# Recognizing a helical face of a Xanthomonas DUF6630 protein

The site on this DUF6630 domain-containing protein, from an unclassified Xanthomonas, mixes nonpolar side chains with charged and polar ones on a largely helical surface. A nanobody must cover the greasy parts while compensating any polar group it deprives of water. All structures and binding effects described here come from computer prediction, not from laboratory testing.

Target sequence: MHTARDTWMSICDTLAPEDHGLRDDVALAIEAPSRYLQQFEDPLFERGIEEPHQVSPWLALVDGLISRGLCTEVDWKVDAADLAHALGELRPLAGMRDVLSPLAASQTRNEEALTLAARCLQVQSMALLHLDIDSDSYPLLVVPADRRDAVLRMAEALGEHAAAL

Starting nanobody: EVQLVESGGGQVETGGSLRLSCQASGSLLSILYVAWFRQRPGKEREFVATINIGTGGTTYGSSVKGRFTISRDNAKSTVYLQMNSLKPEDTAVYYCYAVAEDSESWGQGTQVTVSS

Folding the sequences together gives this model.
């Protein structure tokens, strides 16, 4: 009974439950890529997306989450201090940014920093997810732990890759 | 890798108290956080309490705040969970969890049963 569009709307509702604008932007990317490209021309140009056939609902979701402070993109070669800062700016960590202070003080880098971040977040029942865009740039988001598996299942159902760190 | 051994579980009547212990292999000073989680029958594992070993800062789940206290004893490499005013809904397997810079560990769990 579920269409792919229904699953796209569900993942939007899960990640930004009171933000109908995100749903609308992702729906536009699915249904009218030429119009999506016109509306988001500048950020898409920065990604090298200039033609309607290059428009991706997954990237539309990522970009929409970034603009809302719900996702941050880091280089895979991130150090601990930069990672702690980037994650600390995310809305779900408002009021609990100090949960990442041991990460910020560590000498970890790259995958080790990402793993430590996820472990620190787990002590507050938060999960760190990677929304894979097949890039050296890693879109990251933080969700309550009880939403983790639903997000991963929806990404898989959409043929996209997300991973819990 | 840090090894964790929980103890102190058991059966207690409603309104009673128990103290759980989580003893870590090696020094607590190599550990960043110690947390307690619990898993009630048929439910997912849920957060109970955490202590930042470096700062001593503590955080509690809303269902236990005011009744449970997490603390540490560095000399014994042990973290405690003092559980007061216990209720039947506190019945669960309680797990200790530790985060170090390059590792994480779970204990095997200790059963707490609160009878009406």
């Amino acid at each position: 009974m579920h269409t792919a569009r229904d699953t796209w709307m569900s993942i939007c509702d899960t990640l930004a439950p009171e933000d109908h604008g995100l749903r609308d932007d992702v729906a536009l990317a699915i249904e009218a890529p030429s119009r999506y490209l016109q509306q988001f021309e500048d950020p898409l140009f920065e990604r090298g997306i200039e033609e309607p056939h290059q428009v991706s609902p997954w990237l539309a979701l990522v970009d929409g989450l970034i603009s809302r402070g719900l996702c941050t993109e880091v280089d895979w070669k991130v150090d601990a201090a930069d990672l702690a800062h980037a994650l600390g700016e995310l809305r779900p960590l408002a009021g609990m940014r100090d949960v990442l202070s041991p990460l910020a003080a560590s000498q970890t880098r790259n995958e080790e920093a990402l793993t430590l971040a996820a472990r620190c977040l787990q002590v507050q029942s938060m999960a760190l997810l990677h929304l894979d865009i097949d890039s050296d740039s890693y879109p990251l988001l933080v969700v309550p732990a009880d939403r983790r598996d639903a997000v991963l299942r929806m990404a898989e159902a959409l043929g996209e890759h997300a991973a819990a760190l | 890798e840090v090894q964790l051994v929980e103890s102190g579980g058991g059966q207690v009547e409603t309104g009673g108290s128990l103290r759980l212990s989580c003893q870590a292999s090696g020094s607590l000073l190599s550990i960043l956080y110690v947390a307690w989680f619990r898993q009630r029958p048929g439910k997912e594992r849920e957060f109970v309490a955490t202590i930042n070993i470096g700062t001593g800062g503590t955080t509690y789940g809303s269902s236990v705040k005011g009744r449970f206290t997490i603390s540490r004893d560095n000399a014994k490499s042990t973290v405690y969970l003092q559980m007061n005013s216990l209720k039947p809904e506190d019945t669960a397997v309680y797990y200790c969890y530790a985060v170090a810079e390059d590792s994480e560990s779970w204990g095997q769990g200790t059963q707490v049963t609160v009878s009406s």

Numbering is sequential along each chain, rather than by an antibody scheme. Each mutant is compared with the working design, the best so far, which at first is the starting nanobody.

## T59L+E101N+E104D

This mutant is predicted to bind far more weakly. In the working design, CDR2 residue Thr59 hydrogen-bonds to the target's Gln124, while Glu101 and Glu104 of CDR3 rest against the target's Thr108 and Arg119. Leucine cannot make that bond, and both CDR3 side chains become shorter. No reliable pose emerges, and the responsible mutation cannot be singled out.

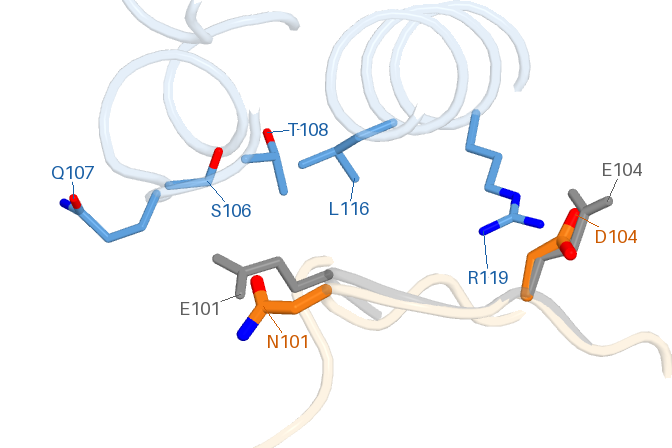
E101N and E104D laid onto the earlier pose near target Thr108 and Arg119, with old side chains gray, new ones orange and target residues blue. The close-ups each come from a single predicted structure, whose polar contacts are dashed; the text follows the consensus of the predictions, so the two can differ.

## S103Q

The predicted effect of S103Q is strongly negative. Ser103 in CDR3 only grazes the target's Arg119, yet with glutamine there the complex cannot be modelled with confidence. So light a contact does not explain the loss.

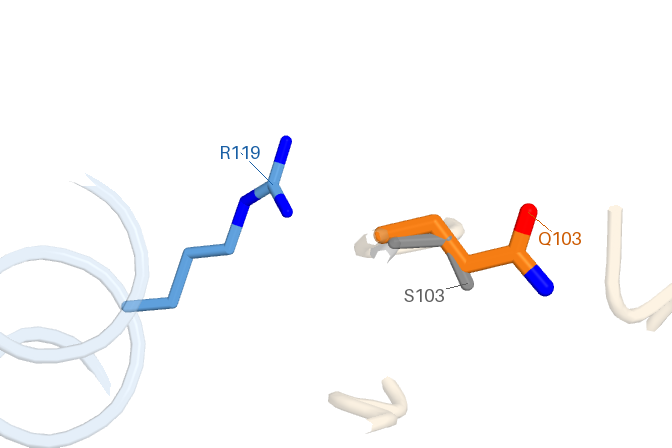
S103Q superimposed on the earlier pose, with target Arg119.

## S103D

With aspartate at the same position, predicted binding is essentially unchanged, and Ser103 stays. A carboxylate could in principle pair with the target's Arg119, but Asp103 merely brushes it, as serine does. Nearby opposite charges do not guarantee a salt bridge.

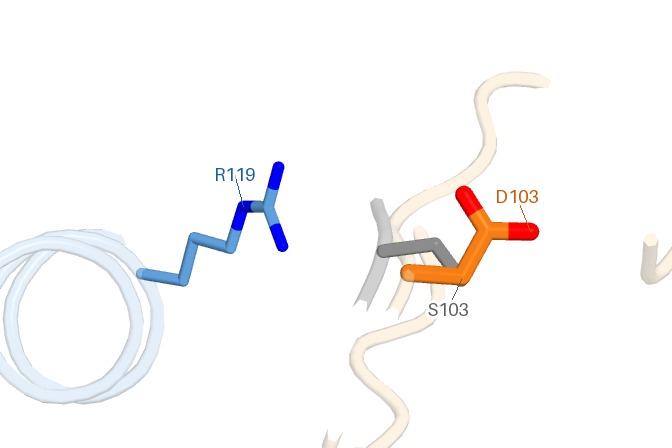
S103D beside target Arg119.

## T50W

T50W is predicted to weaken binding sharply. The small Thr50 of CDR2 lies at the edge of contact with the target's Val123 and Gln124. The tryptophan mutant has no dependable pose, perhaps because that gap cannot hold an indole ring.

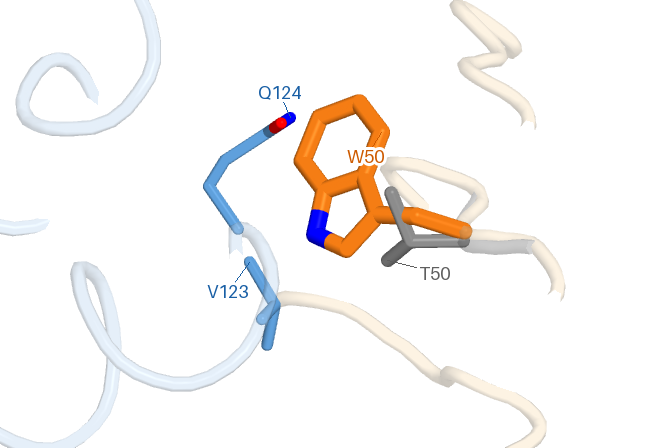
T50W placed on the earlier pose near target Val123 and Gln124.

## Y33K

Lysine at position 33 is predicted to diminish binding greatly. Tyr33 of CDR1 lies against the target's Val99, Pro102, Cys120 and Val123, and hydrogen-bonds to the backbone of that Val99. The mutant's placement is uncertain, plausibly because a charge is costly to bury in this nonpolar patch.

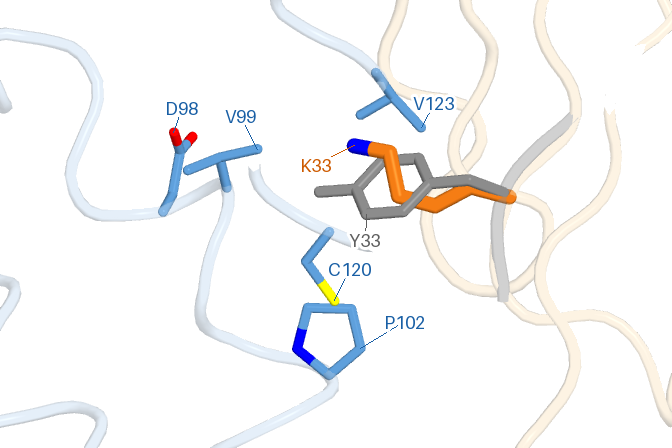
Y33K overlaid on the earlier pose among target Val99, Pro102, Cys120 and Val123.

## A35S+Y97A+E104D

The combination underperforms badly in silico. Ala35 of CDR1 and Tyr97 of CDR3 both cover the target's Val123, and Tyr97 also meets its Gln122. Adding a hydroxyl and removing the ring may spoil that cover, although the acid facing the target's Arg119 is shortened too. No convincing complex is found.

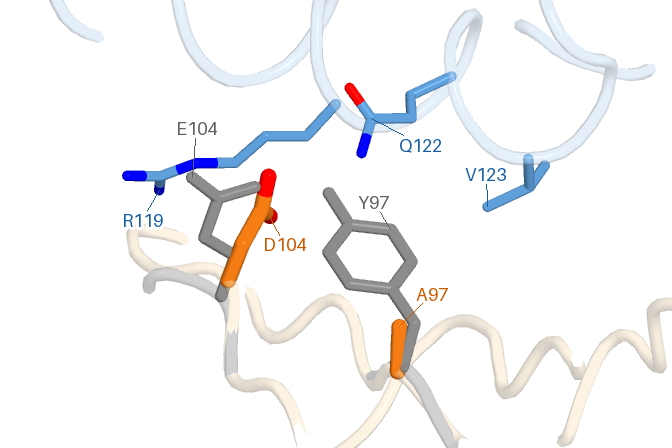
Y97A and E104D on the earlier pose, with target Arg119, Gln122 and Val123.

## Y33R+N52G+E101K

Together these mutations are predicted to weaken binding severely, leaving no trustworthy pose. Arginine, like lysine, brings a charge to the nonpolar site of Tyr33. However, CDR2 also loses the Asn52 side chain that skims the target's Ser101 and Pro102, and the charge beside the target's Thr108 is reversed, so the causes are entangled.

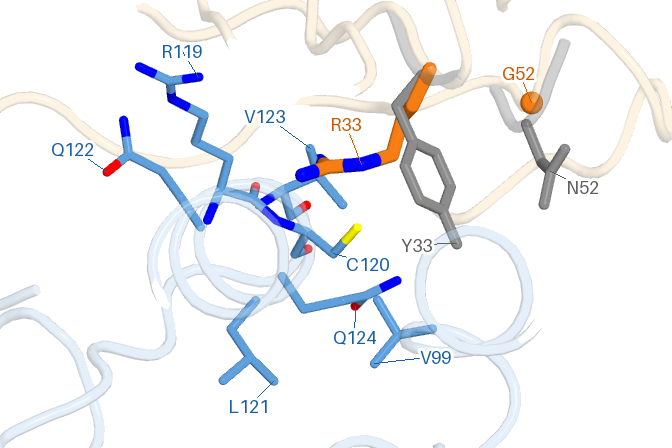
Y33R and N52G laid onto the earlier pose, with target Val99, Cys120 and Val123.

## Y33V

The valine mutant is predicted to bind much more weakly, and its position on the target is unresolved. Nonpolar character alone is apparently insufficient here. Valine is short and branches next to the backbone, so it probably cannot reach across the target's Pro102, Cys120 and Val123 as tyrosine does.

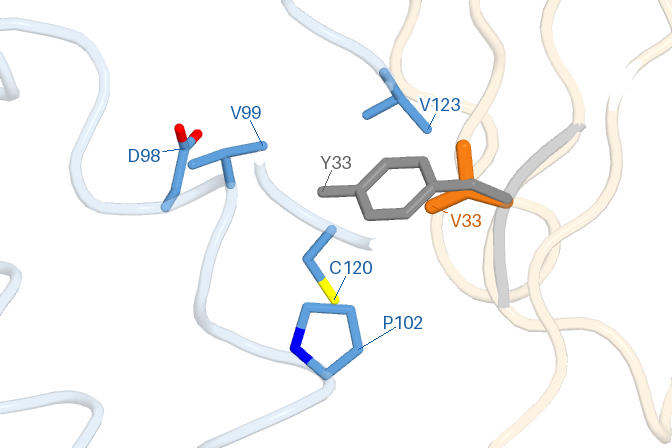
Y33V superimposed on the earlier pose near target Val99, Pro102, Cys120 and Val123.

## A100I

For A100I the predicted effect is large and negative. Ala100 in CDR3 makes only glancing contact with the target's Leu116, which does not account for the lack of a credible pose with isoleucine. Its β-branched side chain may disturb the loop's own conformation.

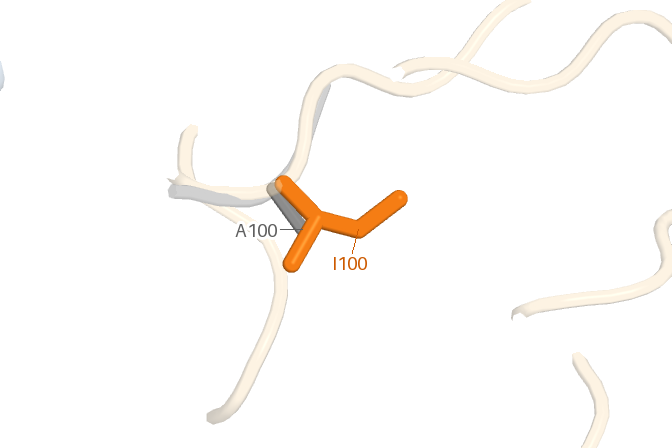
A100I on the earlier pose, with no target residue close enough to draw.

## L32F+Y97R+E104Q

This set is predicted to diminish binding steeply. It enlarges CDR1's Leu32, which rests on the target's Pro102, replaces the ring over the target's Val123 with a cation, and neutralizes the acid beside the target's Arg119. Any of these could explain why the mutant finds no clear docking position.

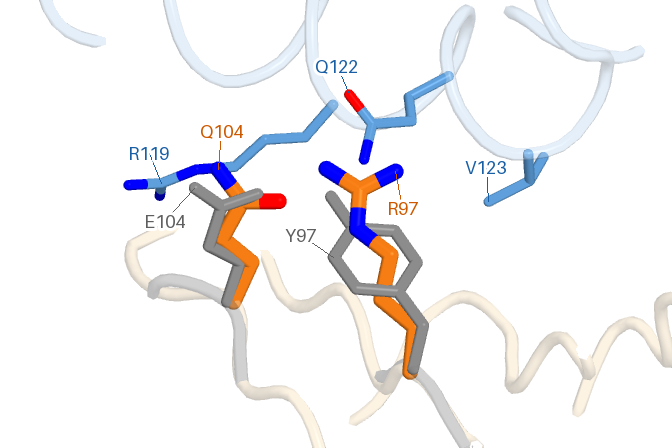
Y97R and E104Q overlaid on the earlier pose near target Arg119, Gln122 and Val123.

## T50N+Y97L+E104P

In silico, this mutant underperforms by a wide margin and yields no reliable complex. Asparagine makes position 50 more polar near the target's Val123, and leucine replaces the flat ring against the target's Gln122 and Val123. Proline removes the acid at the target's Arg119 and constrains the CDR3 backbone. Their separate costs are unknown.

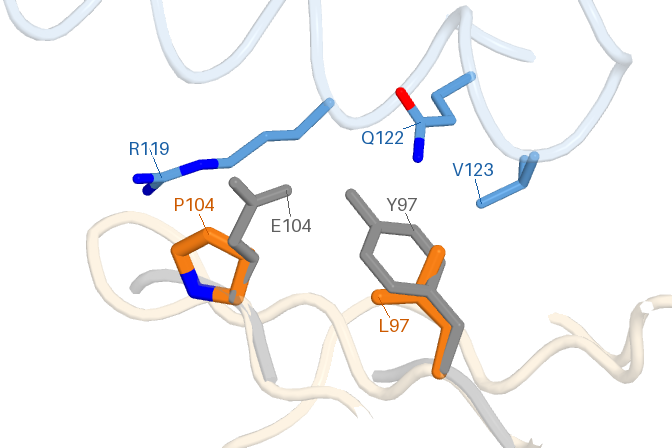
Y97L and E104P placed on the earlier pose, with target Arg119, Gln122 and Val123.

## E101Y

On its own, E101Y is predicted to weaken binding greatly. The binder's Glu101 lies against Thr108 in a polar target loop, and the tyrosine mutant cannot be docked with assurance. A rigid ring may suit that loop less well than a flexible acid.

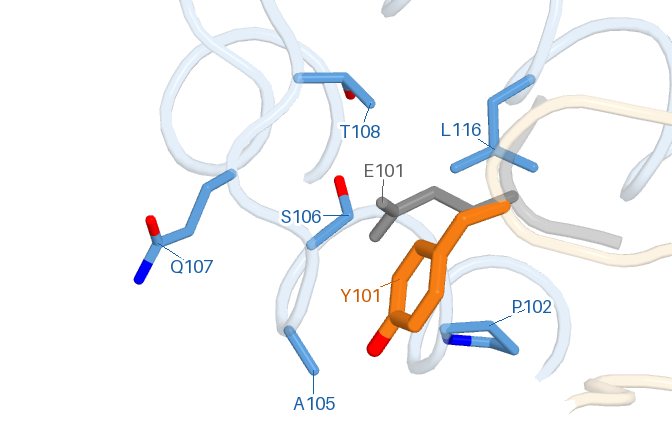
E101Y near target Ser106, Gln107 and Thr108.

## E101R+S103G+E104Y

Here the predicted effect is heavily negative. CDR3 loses the acids that contact the target's Thr108 and Arg119, and glycine may loosen the backbone between them. No pose is well supported. A more positive loop could be unwelcome near the target's arginine, but this mutant does not isolate charge.

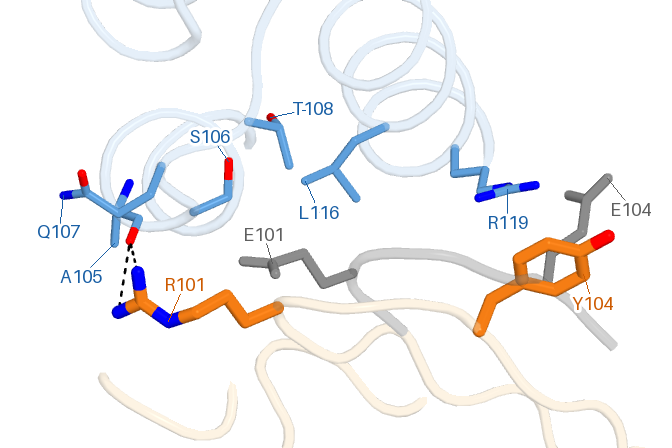
E101R and E104Y with target Thr108, Leu116 and Arg119.

## I31F+Y33L+A100S

This mutant is predicted to bind about as tightly as the working design, which is retained. CDR1 position 31 has no persistent target contact with either residue, and Ser100 grazes the target's Leu116 just as alanine does.

Leu33 gives up tyrosine's hydrogen bond but still covers the target's Val99, Pro102, Cys120 and Val123. Elsewhere, framework Phe47 gains contact with the target's Gln124 and a backbone hydrogen bond to its Ser125, while Thr50 bonds to the backbone of its Val123. The tyrosine hydroxyl thus appears dispensable, at least with these compensating contacts.

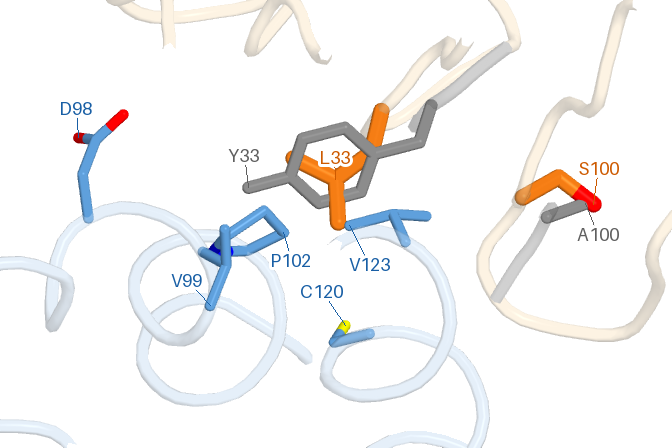
Y33L and A100S, with target Val99, Pro102, Cys120 and Val123.

## Y33W+Y97E+E104D

Much weaker binding is predicted for this trio, with no dependable pose. Tryptophan may crowd the patch that Tyr33 fills, while Glu97 would put a charge in place of the ring against the target's Val123. The acid at the target's Arg119 is also shortened, so no mutation can be judged separately.

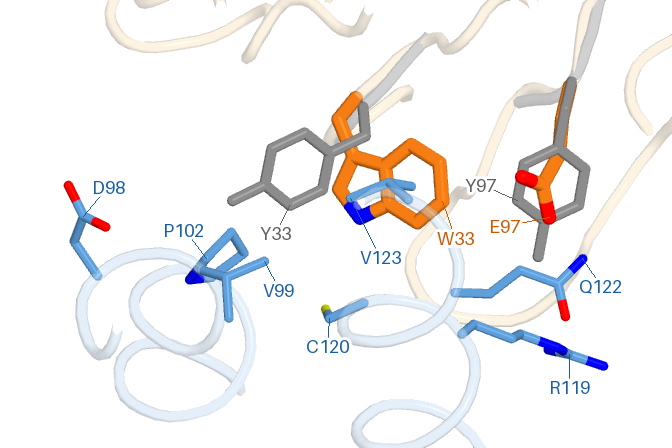
Y33W and Y97E laid onto the earlier pose near target Pro102, Cys120, Gln122 and Val123.

## A100L

A100L is predicted to strengthen binding, and the mutant becomes the working design. Leu100 still only brushes the target's Leu116, but the neighboring Glu101 gains a hydrogen bond to the backbone of the target's Gln107. The benefit may therefore be indirect, through the shape of CDR3. Leucine branches one carbon farther out than its isomer isoleucine, which could explain their opposite outcomes.

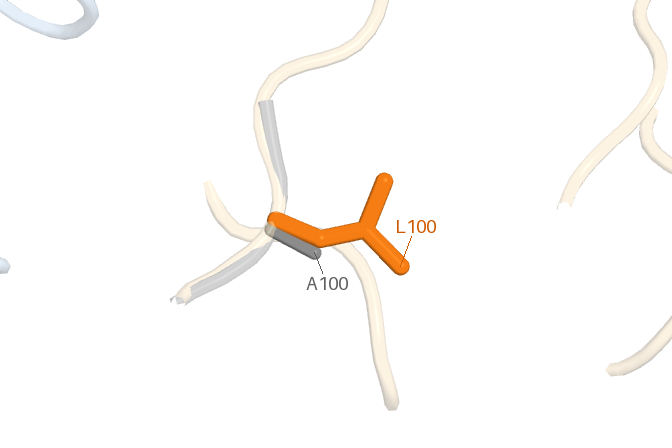
A100L, with no target residue near enough to be shown.

## L32A+Y33A+A35R

Added to the Leu100 design, these mutations are predicted to diminish binding drastically. The alanines strip away side chains that cover the target's Pro102 and the nonpolar surface beside it, and arginine puts a large cation where Ala35 meets the target's Val123. Either change could account for the absence of a credible pose.

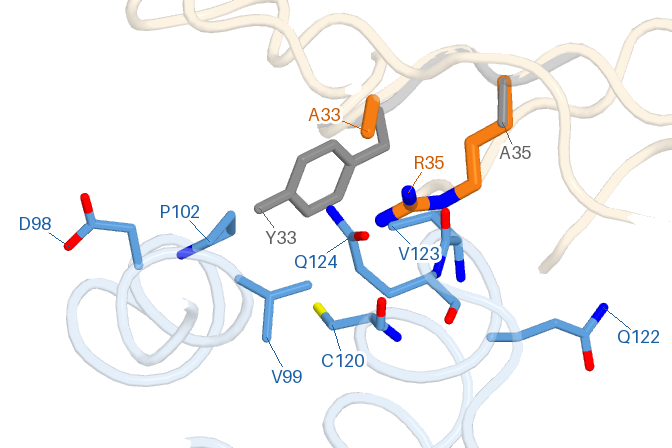
Y33A and A35R superimposed on the earlier pose near target Pro102, Cys120 and Val123.

## Y33L+L100W+E104D

This mutant outperforms the Leu100 design in silico by a wide margin and replaces it. Leu33 keeps contact with the target's Pro102, Cys120 and Val123, but loses both the packing and the hydrogen bond at its Val99. Trp100 only skims the target's Leu116. Asp104 preserves the packing and salt bridge that Glu104 makes with the target's Arg119 in the Leu100 design, so a shorter acid is compatible with this site.

The new contacts lie elsewhere: framework Phe37 and Phe47 meet the target's Val123 and Gln124, respectively, and Asn52 hydrogen-bonds to the backbone of its Asp98. This suggests that the nanobody settles slightly differently, although no single mutation can take the credit.

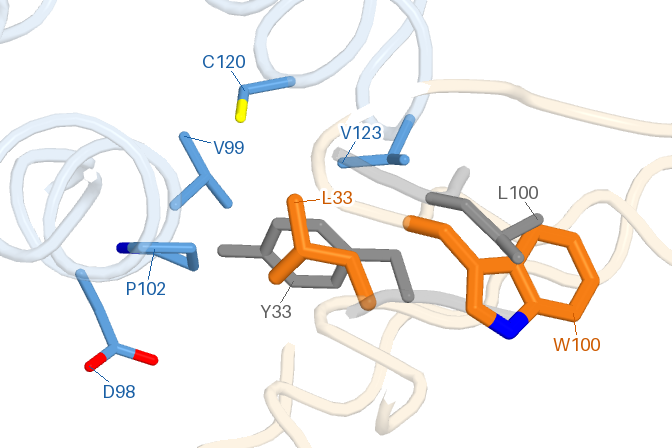
Y33L and L100W, with target Asp98, Pro102, Cys120 and Val123.

## What this target asks of a binder

The best design overall carries Y33L+A100W+E104D relative to the start. It is predicted to bind far more tightly, and its interface is modelled with confidence.

Final nanobody: EVQLVESGGGQVETGGSLRLSCQASGSLLSILLVAWFRQRPGKEREFVATINIGTGGTTYGSSVKGRFTISRDNAKSTVYLQMNSLKPEDTAVYYCYAVWEDSDSWGQGTQVTVSS

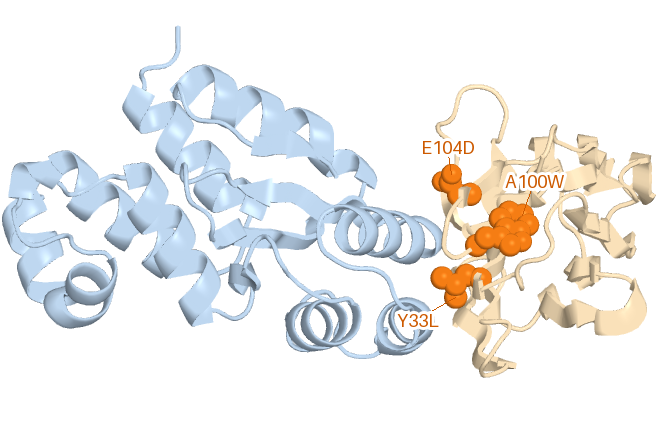
The final complex, with the target pale blue, the binder pale orange and side chains that differ from the start as orange spheres.

The predictions favor a nonpolar cover over the target's Pro102, Cys120 and Val123, supplied by the binder's Leu32, Leu33, Ala35, Phe37, Phe47 and Tyr97. Position 33 accepts tyrosine or leucine, whereas lysine and valine fare poorly. Every mutant lacking Tyr97 also fares poorly, though each carries other mutations.

Around this core, the favored design meets polar groups with polar partners. Thr50 bonds to the backbone of the target's Val123, Asn52 and Thr55 to its Asp98, and Thr59 to its Gln124. In CDR3, Glu101 bonds to the backbone of the target's Gln107, while Val99 and an acid at position 104 engage its Arg119. Position 100 benefits from leucine and accepts tryptophan in the final combination, despite making little direct contact.

The predictions argue against charges in the nonpolar core, tryptophan at binder position 50, isoleucine at 100, tyrosine at 101 and glutamine at 103. Even where a residue hardly meets the target, its size and shape can decide the predicted outcome.